A nanobody on the strand face of a FixG C-terminal immunoglobulin-like domain

The target was a FixG C-terminal immunoglobulin-like domain-containing protein from an unclassified member of Candidatus Micrarchaeota. The surface covered by the binder is mostly strand. At its centre lie the aromatic residues W35 and F94, with the acidic E37 and D39 beside them. K56, G57, R58 and R60 add a strongly basic stretch, I63 offers a nonpolar patch near K65 and K70, and a loop running through R96, D97 and A98 closes the far side.

Target sequence: MKIKYSHFPLSLRAFTRSELELTIEVENDDGQAYWIEADITLQNGLSLVPDSSLQKGRTRLGIVKEGEIKSKKLKIFSKTDPGEYKITLAVYAFDRDAVIANRQDKEITLRSERL

The binder was a nanobody, and both chains are numbered sequentially from their first residue rather than by an antibody scheme.

Starting nanobody: QVQLVESGGGLVQAGGSLRLSCAASGSISSNNVMGWYRQAPGKQRELVAAIDGADDTDYADSVKGRFTISRDNAKNTVYLQMNSLKPGDTAVYYCNLLKFKRGSAEAYWGQGTQVTVSS

This is the structural model for those sequences.
């Protein structure tokens, strides 16, 4: 299982309410289909909702068949002082019996700057 | 603790239609994925169709355009409408539920219902 991450913009604008789009891309190079779920944990200053109140959540990419590539886009809301802010992802591949066949963790560090 | 009860299987001529139902003993929520798998004699169990709590669907290539999965949350039931049936669709069809939690999941299976497609 091969996972790629990207986000736009590349950095956060400090002191201003703004949005960041995170893209998670999964390529299933394994010999069977999986159901892909991702757990998301955000450092304070980032949020899954506009009112800054939600730092933990889950998203799903759905069933990814052998040889298939799927992606999921997420909005992340920010209101930050200058500094570094972390997004932690745990991406799980579940089989039809709910067994975790693969887990990959990623930490993304975003810089918040006054522009 | 979820129980799944399948119905609607049987014998049908090629080109015919069947509708399978799977009733769940608890509420179907956005955290759940329900689906249909099938197993023919001597073959591995394979995905047929799946539907999540947002009504996003996935289908096996072999059934796409012929089969439709749908959900009725008020009845806690998922359906598989099978049209243009072929002898190759003959199998035991199993209902499956994945109930997702943070960092884990639970799987539930029905007992299966036989679908036989004659020429």
């Amino acid at each position: 299982m091969k996972i790629k991450y990207s986000h736009f913009p590349l950095s956060l604008r400090a002191f201003t309410r703004s949005e960041l789009e995170l893209t998670i891309e999964v390529e299933n190079d394994d010999g069977q289909a999986y159901w892909i779920e991702a757990d998301i944990t955000l450092q304070n200053g980032l949020s899954l909702v506009p009112d800054s109140s939600l730092q933990k959540g889950r998203t799903r990419l759905g069933i990814v068949k052998e040889g298939e590539i799927k992606s999921k886009k997420l909005k992340i809301f920010s209101k930050t002082d200058p500094g570094e802010y972390k997004i932690t992802l745990a991406v799980y591949a579940f089989d039809r019996d709910a067994v975790i066949a693969n887990r990959q963790d990623k930490e993304i560090t975003l810089r918040s700057e006054r522009l | 603790q979820v129980q799944l009860v399948e119905s609607g299987g049987g014998l049908v001529q090629a080109g015919g239609s069947l509708r399978l139902s799977c009733a769940a003993s608890g509420s179907i929520s956005s955290n759940n994925v329900m689906g249909w798998y099938r197993q023919a004699p001597g073959k591995q169990r394979e995905l047929v169709a799946a539907i999540d709590g947002a009504d996003d669907t996935d289908y096996a290539d072999s059934v796409k355009g012929r089969f439709t999965i749908s959900r009725d949350n008020a009845k806690n039931t998922v359906y598989l409408q099978m049209n243009s049936l072929k002898p190759g669709d003959t199998a035991v069809y199993y209902c499956n539920l994945l109930k997702f939690k943070r960092g884990s999941a639970e799987a539930y299976w029905g007992q299966g219902t036989q679908v036989t497609v004659s020429s």

In the starting model, CDR3 supplied most of the interface. F100 lay against W35, E37 and F94, R102 reached D39, K56, T41 and G57, and A105 and A107 lined the loop around A98. CDR1 contributed V33, CDR2 contributed D52 and D58, and the framework residues R45 and W109 met R96. All structures and all effects on binding reported here come from a structure prediction model; none was measured in a laboratory. Each design was compared with the current lead, which at the outset was the starting nanobody.

Design 1 carried K101→D in CDR3. K101 had made a backbone hydrogen bond to target R58. The substitution was computed to be unfavorable, and the lead was kept. D101 held no steady contact with the target, while F100 lost E37 and R102 lost both D39 and T41. The combined loss of these neighbouring contacts may explain the result.

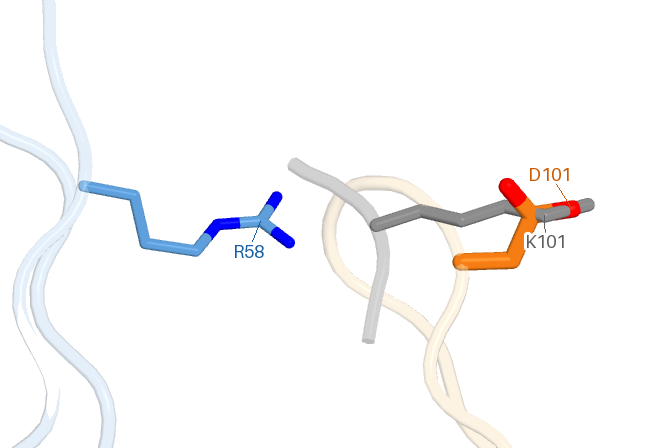
Close-up of K101→D near target R58, with the old side chain in gray, the new one in orange and target residues in blue. Here and below, any dashes link polar atoms that lie close in one sampled model; the text goes by what most predictions agree on, which may be fewer bonds.

Design 2 combined D52→I in CDR2 with A105→P and A107→K in CDR3. D52 had rested against W35 and R60, A105 against F94 and A98, and A107 against D97 and A98. Together they were computed to be unfavorable, and the lead stood. I52 now met R60, G62 and I63, P105 kept its neighbours, and K107 hydrogen-bonded to the backbone of D97. The whole pose shifted, however, and R45 lost its contacts with R96, which may have cost more than was gained. No single substitution can be blamed.

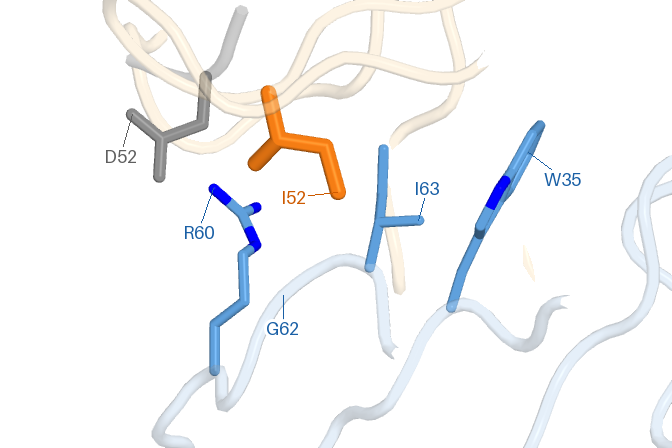
Close-up of D52→I with target W35, R60, G62 and I63.

Design 3 paired R102→G with A107→V, both in CDR3. R102 had lain along D39 and K56 and hydrogen-bonded to T41 and to the backbone of G57; A107 had touched D97 and A98. The pair was computed to be unfavorable and was not carried forward. The model gave no reliable placement, so no new contacts can be described. Glycine has no side chain with which to replace those of R102, a likely part of the loss.

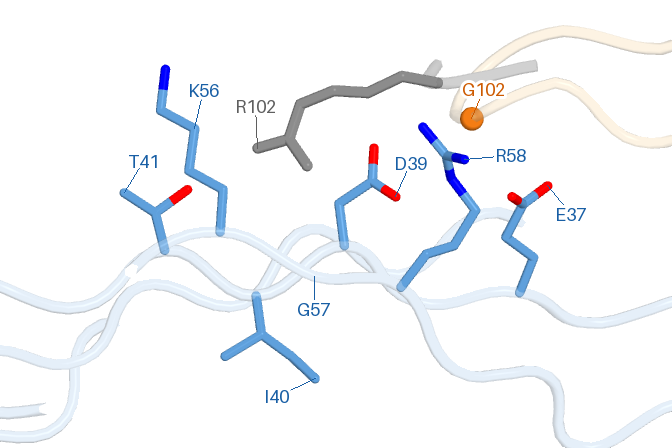
Close-up of R102→G with target E37, D39, I40, T41, K56, G57 and R58.

Design 4 joined Y59→S in CDR2 to G103→Y and A105→D in CDR3. Y59 and G103 had made backbone hydrogen bonds to K65 and D39 respectively, and A105 had sat against F94 and A98. This combination was computed to be strongly unfavorable, leaving the lead unchanged. Its binding position could not be predicted with confidence. One plausible contributor is the charge of D105, poorly suited to the nonpolar F94 and A98.

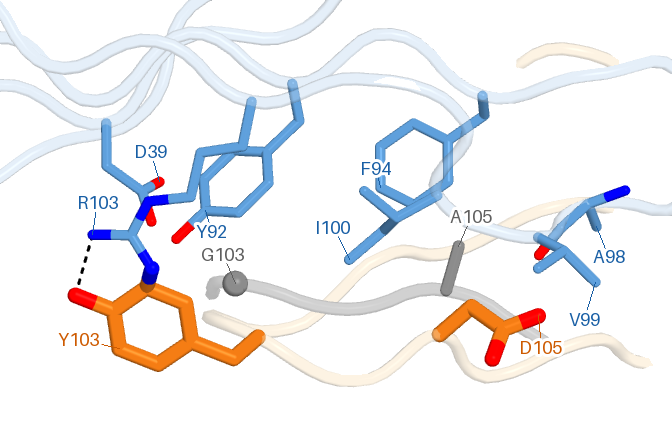
Close-up of G103→Y and A105→D with target D39, Y92, F94, A98, V99, I100 and R103.

Design 5 brought together D58→W in CDR2 and R102→L and A105→Y in CDR3. D58 had touched I63 and formed a salt bridge with K70, R102 had its contacts around D39, K56, T41 and G57, and A105 faced F94 and A98. The set was computed to be strongly unfavorable, and the lead remained. Again the modelled arrangement was too uncertain to interpret. Tyrosine is much larger than alanine, so crowding at position 105 is one possible cause, though the three effects cannot be separated.

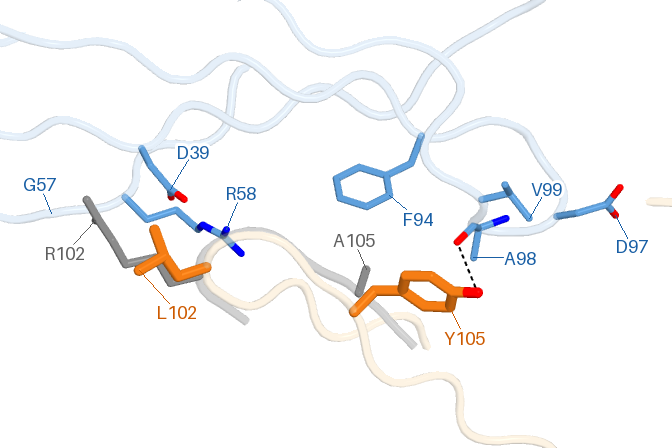
Close-up of R102→L and A105→Y with target D39, G57, R58, F94, D97, A98 and V99.

Design 6 tested R102→W alone, replacing the arginine that had contacted D39 and K56 and hydrogen-bonded to T41 and G57. The substitution was computed to be neither favorable nor unfavorable, and the lead was retained. W102 lay against D39, K56 and G57 without the former hydrogen bonds. The broad aromatic surface of tryptophan may have made up for the polar contacts it gave up.

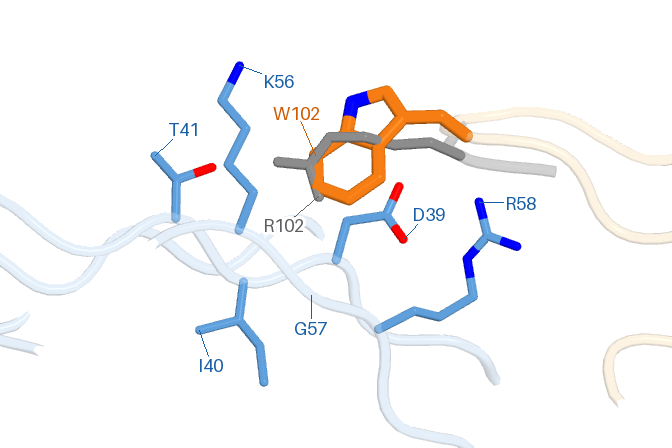
Close-up of R102→W with target D39, I40, T41, K56, G57 and R58.

Design 7 contained V33→N in CDR1 and A105→L in CDR3. V33 had been in contact with W35, and A105 with F94 and A98. The two were computed to be strongly unfavorable together, so the lead did not change. No trustworthy pose emerged. Asparagine puts a polar group where a nonpolar one had faced W35, which may have contributed alongside the bulkier leucine.

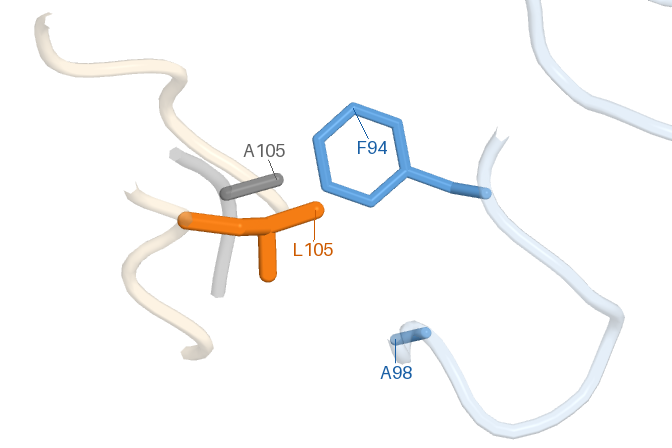
Close-up of A105→L with target F94 and A98.

Design 8 comprised N31→S in CDR1, D52→E in CDR2 and S104→K in CDR3. N31 had only grazed R58 and R60, D52 had rested on W35 and R60, and S104 had lightly met F94. As a group they were computed to be unfavorable, and the lead was preserved. S31 hydrogen-bonded to R60, E52 formed a salt bridge with R60, and K104 still made only slight contact with F94. Elsewhere in CDR3, F100 lost E37, K101 lost R58 and R102 lost D39; these losses may have outweighed the local gains.

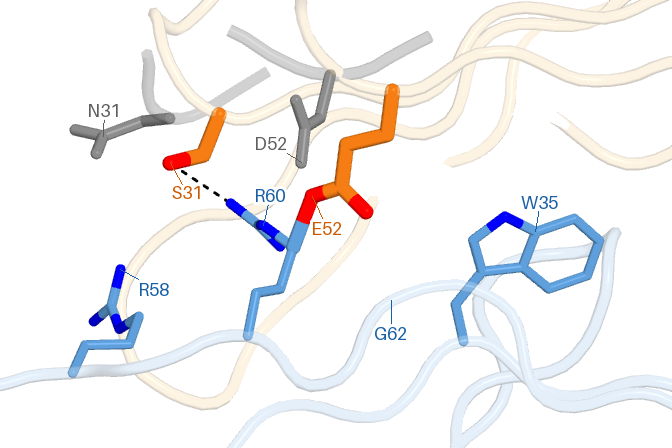
Close-up of N31→S and D52→E with target W35, R58, R60 and G62.

Design 9 placed two prolines side by side in CDR3 through S104→P and A105→P. S104 had made slight contact with F94, and A105 had nestled against F94 and A98. The double substitution was computed to be strongly unfavorable, and the lead held. The model could not settle on a position for the binder. Proline restricts the backbone, so the loop may no longer have been able to take its earlier shape.

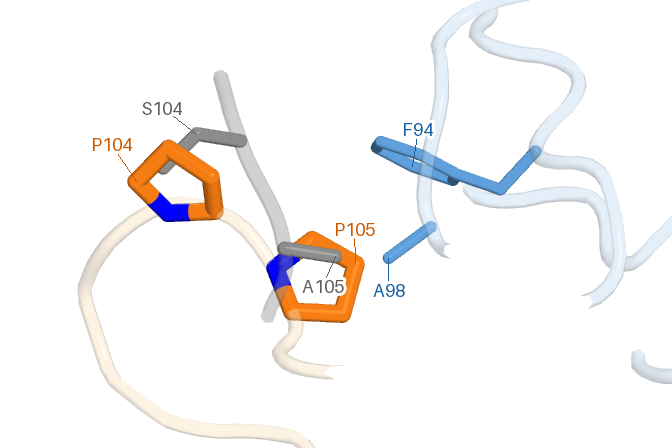
Close-up of S104→P and A105→P with target F94 and A98.

Design 10 combined G103→A and A105→N in CDR3. G103 had made a backbone hydrogen bond to D39, and A105 had contacted F94 and A98. The outcome was computed to be strongly unfavorable, and the lead was not replaced. Contacts could not be assigned reliably. The polar side chain of N105 is a poor match for F94 and A98, but the share due to A103 is unknown.

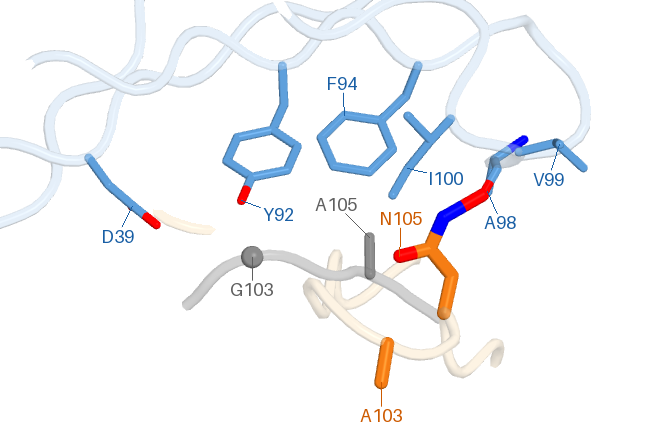
Close-up of G103→A and A105→N with target D39, Y92, F94, A98, V99 and I100.

Design 11 made the single substitution D58→F in CDR2. D58 had touched I63 and paired with K70 through a salt bridge. The change was computed to be favorable, and this design became the current lead. F58 lay against I63 and K65. Several contacts disappeared, including the backbone hydrogen bonds from Y59 to K65 and from K101 to R58. A nonpolar aromatic ring probably suits I63 better than a charged carboxylate does, enough to offset those losses.

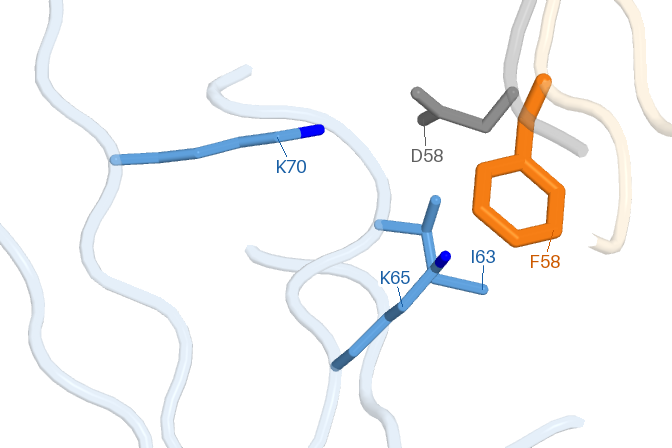
Close-up of D58→F with target I63, K65 and K70.

Design 12 added A50→L and D52→G, both in CDR2, to the new lead. A50 had slight contact with W35, and D52 lay against R60. The pair was computed to be unfavorable and was set aside. L50 reached I63, but G52 made only slight contact with W35. K101 regained its backbone hydrogen bond to R58, whereas L98 lost W35. Removing the acidic side chain that faced R60 may have mattered, though the pair was not separated.

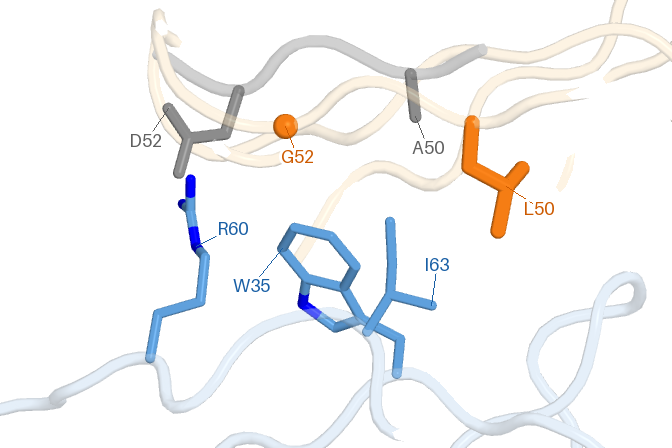
Close-up of A50→L and D52→G with target W35, R60 and I63.

Design 13 changed one CDR3 residue, F100→Y. F100 had been enclosed by W35, E37 and F94. The substitution was computed to be strongly unfavorable, and the lead was unaffected. No dependable pose was obtained. Tyrosine differs from phenylalanine only by a hydroxyl group, so the added polarity or size may be poorly tolerated between W35 and F94.

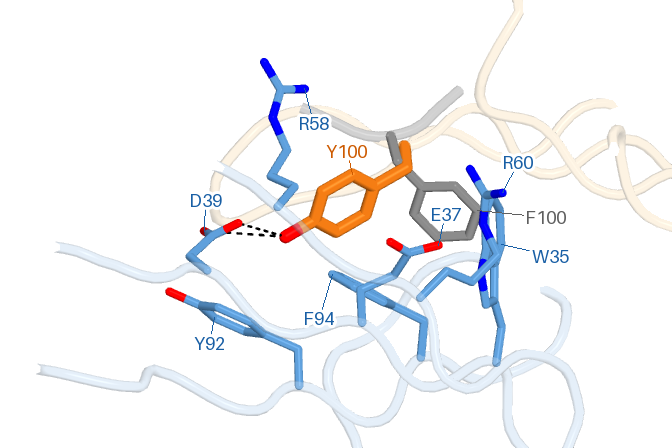
Close-up of F100→Y with target W35, E37, D39, R58, R60, Y92 and F94.

Design 14 united N31→D and V33→Y in CDR1 with R102→W in CDR3. In the lead, N31 hydrogen-bonded to R58, V33 met W35, and R102 contacted D39, K56, T41 and the backbones of I40 and G57. The combination was computed to be favorable and became the current lead. D31 formed a salt bridge with R58 and a backbone hydrogen bond to R60, Y33 spread over W35, R60 and I63, and W102 covered D39, K56, G57 and R58. A negative charge suits this basic stretch, but the contribution of each substitution remains unresolved.

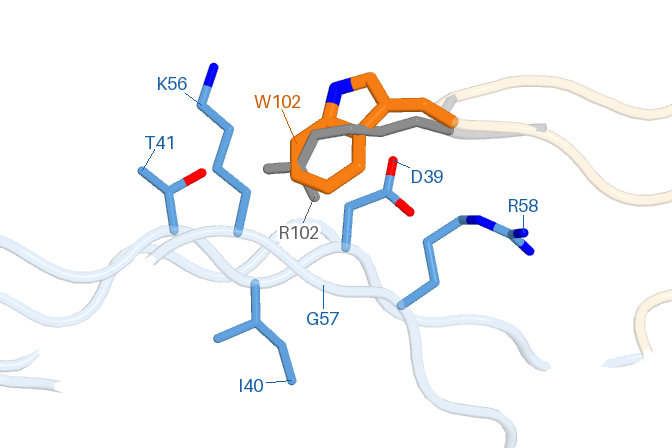
Close-up of R102→W with target D39, I40, T41, K56, G57 and R58.

Design 15 introduced Y33→R in CDR1 with N96→G and E106→Q in CDR3. Y33 had contacted W35, R60 and I63, while N96 and E106 had only brushed R96 and A98. The trio was computed to be strongly unfavorable, and the lead was maintained. The predicted complex was too uncertain to yield contacts. Arginine would place a positive charge near R60 and remove an aromatic ring from W35, a likely but unisolated cause.

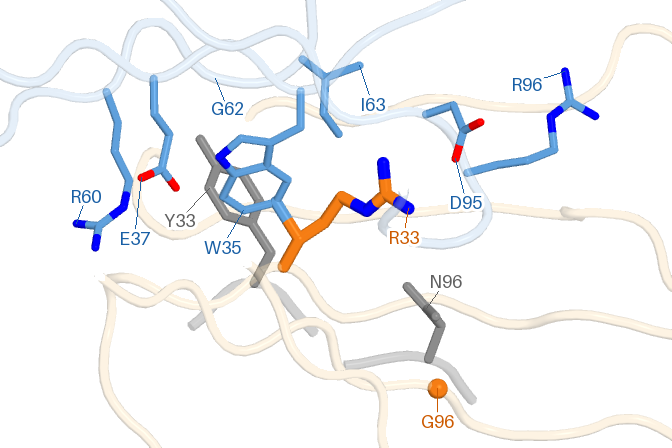
Close-up of Y33→R and N96→G with target W35, E37, R60, G62, I63, D95 and R96.

Design 16 carried D52→F in CDR2, where D52 had formed a salt bridge with R60. This single substitution was computed to be strongly unfavorable, and the lead persisted. F52 rested against R60, and D31 took up a salt bridge with the same arginine, but Y33 lost its contact there. Phenylalanine cannot supply the negative charge that had paired with R60, which probably weighed against it.

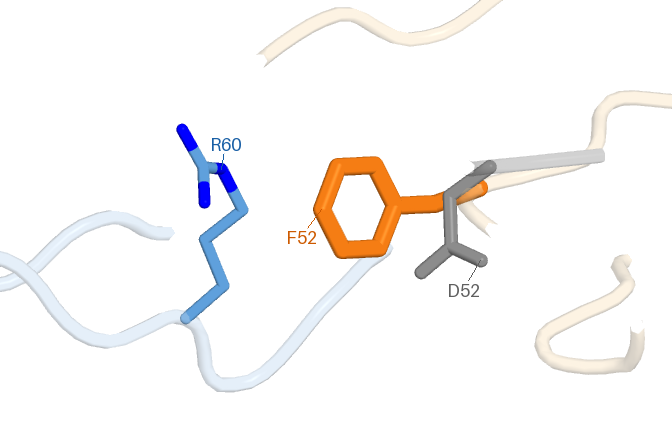
Close-up of D52→F with target R60.

Design 17 included K99→L and K101→Y, both in CDR3. K99 had no steady target contact, and K101 had only skimmed R58. Together they were computed to be favorable, and the design became the current lead. Y101 made a backbone hydrogen bond to R58, while L99 still lacked a steady contact and D31 lost its backbone hydrogen bond to R60. The recovered bond may have helped, but the contacts do not fully explain the gain or divide it between the two.

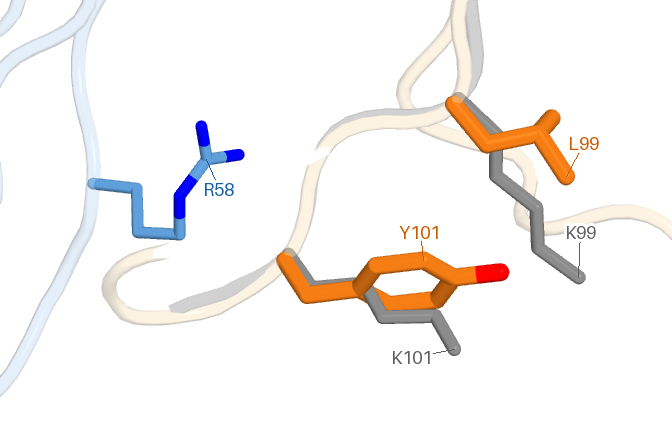
Close-up of K99→L and K101→Y with target R58.

Design 18 replaced the central CDR3 phenylalanine through F100→L. F100 had again been in contact with W35, E37 and F94. The substitution was computed to be strongly unfavorable, and the lead was left in place. L100 kept only E37. Y33 gained a hydrogen bond to E37 but lost I63, L47 lost W35, and D52 lost its salt bridge with R60. Leucine lacks the aromatic ring that had faced W35 and F94, a probable source of the loss.

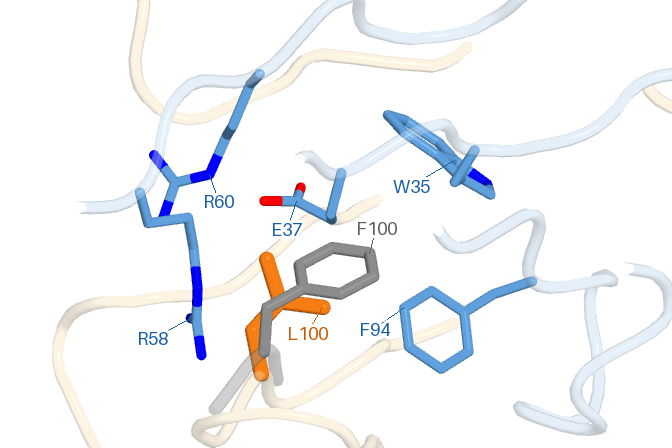
Close-up of F100→L with target W35, E37, R58, R60 and F94.

The best design overall was therefore design 17, which was computed to be strongly favorable relative to the starting nanobody.

Final nanobody: QVQLVESGGGLVQAGGSLRLSCAASGSISSDNYMGWYRQAPGKQRELVAAIDGADDTFYADSVKGRFTISRDNAKNTVYLQMNSLKPGDTAVYYCNLLLFYWGSAEAYWGQGTQVTVSS

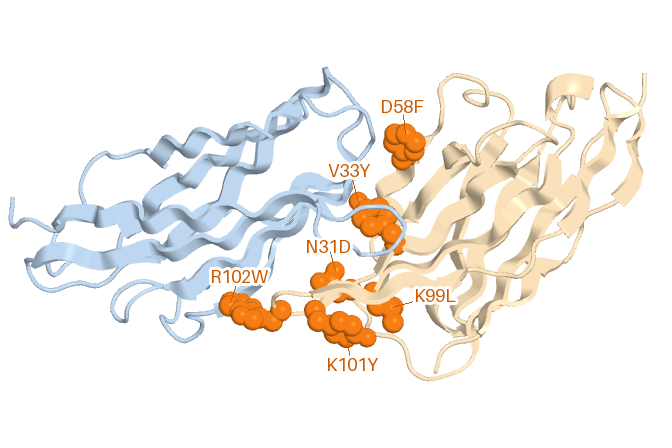
The whole final complex, with the target in pale blue, the binder in pale orange and the side chains that differ from the start shown as orange spheres.

The predictions favor a binder that fills the centre of this target with an aromatic ring and surrounds it with matched charge. Phenylalanine at binder position 100 is the clearest requirement, since tyrosine and leucine were each strongly unfavorable alone. Position 58 favored phenylalanine against I63 and K65, also as a single substitution. Position 52 should stay aspartate, facing R60: phenylalanine failed alone, and isoleucine, glutamate and glycine appeared only in unfavorable combinations.

Other lessons are less certain. Aspartate at 31 and tyrosine at 33 belonged to a favorable combination that placed negative charge near R58 and R60 and an aromatic ring on W35, although D31 also sits near the like-charged E37. At 102, arginine and tryptophan were equivalent in the one direct comparison. Tyrosine at 101 entered with leucine at 99, whereas aspartate at 101 was unfavorable alone. Position 105 is best left as alanine beside F94 and A98, because every larger replacement belonged to an unfavorable design, though never by itself. The same caution applies to glycine at 103, whose backbone meets D39. What the predictions advise against is disturbing the F100 site, removing the acid that faces R60, or enlarging the tight CDR3 turn near F94.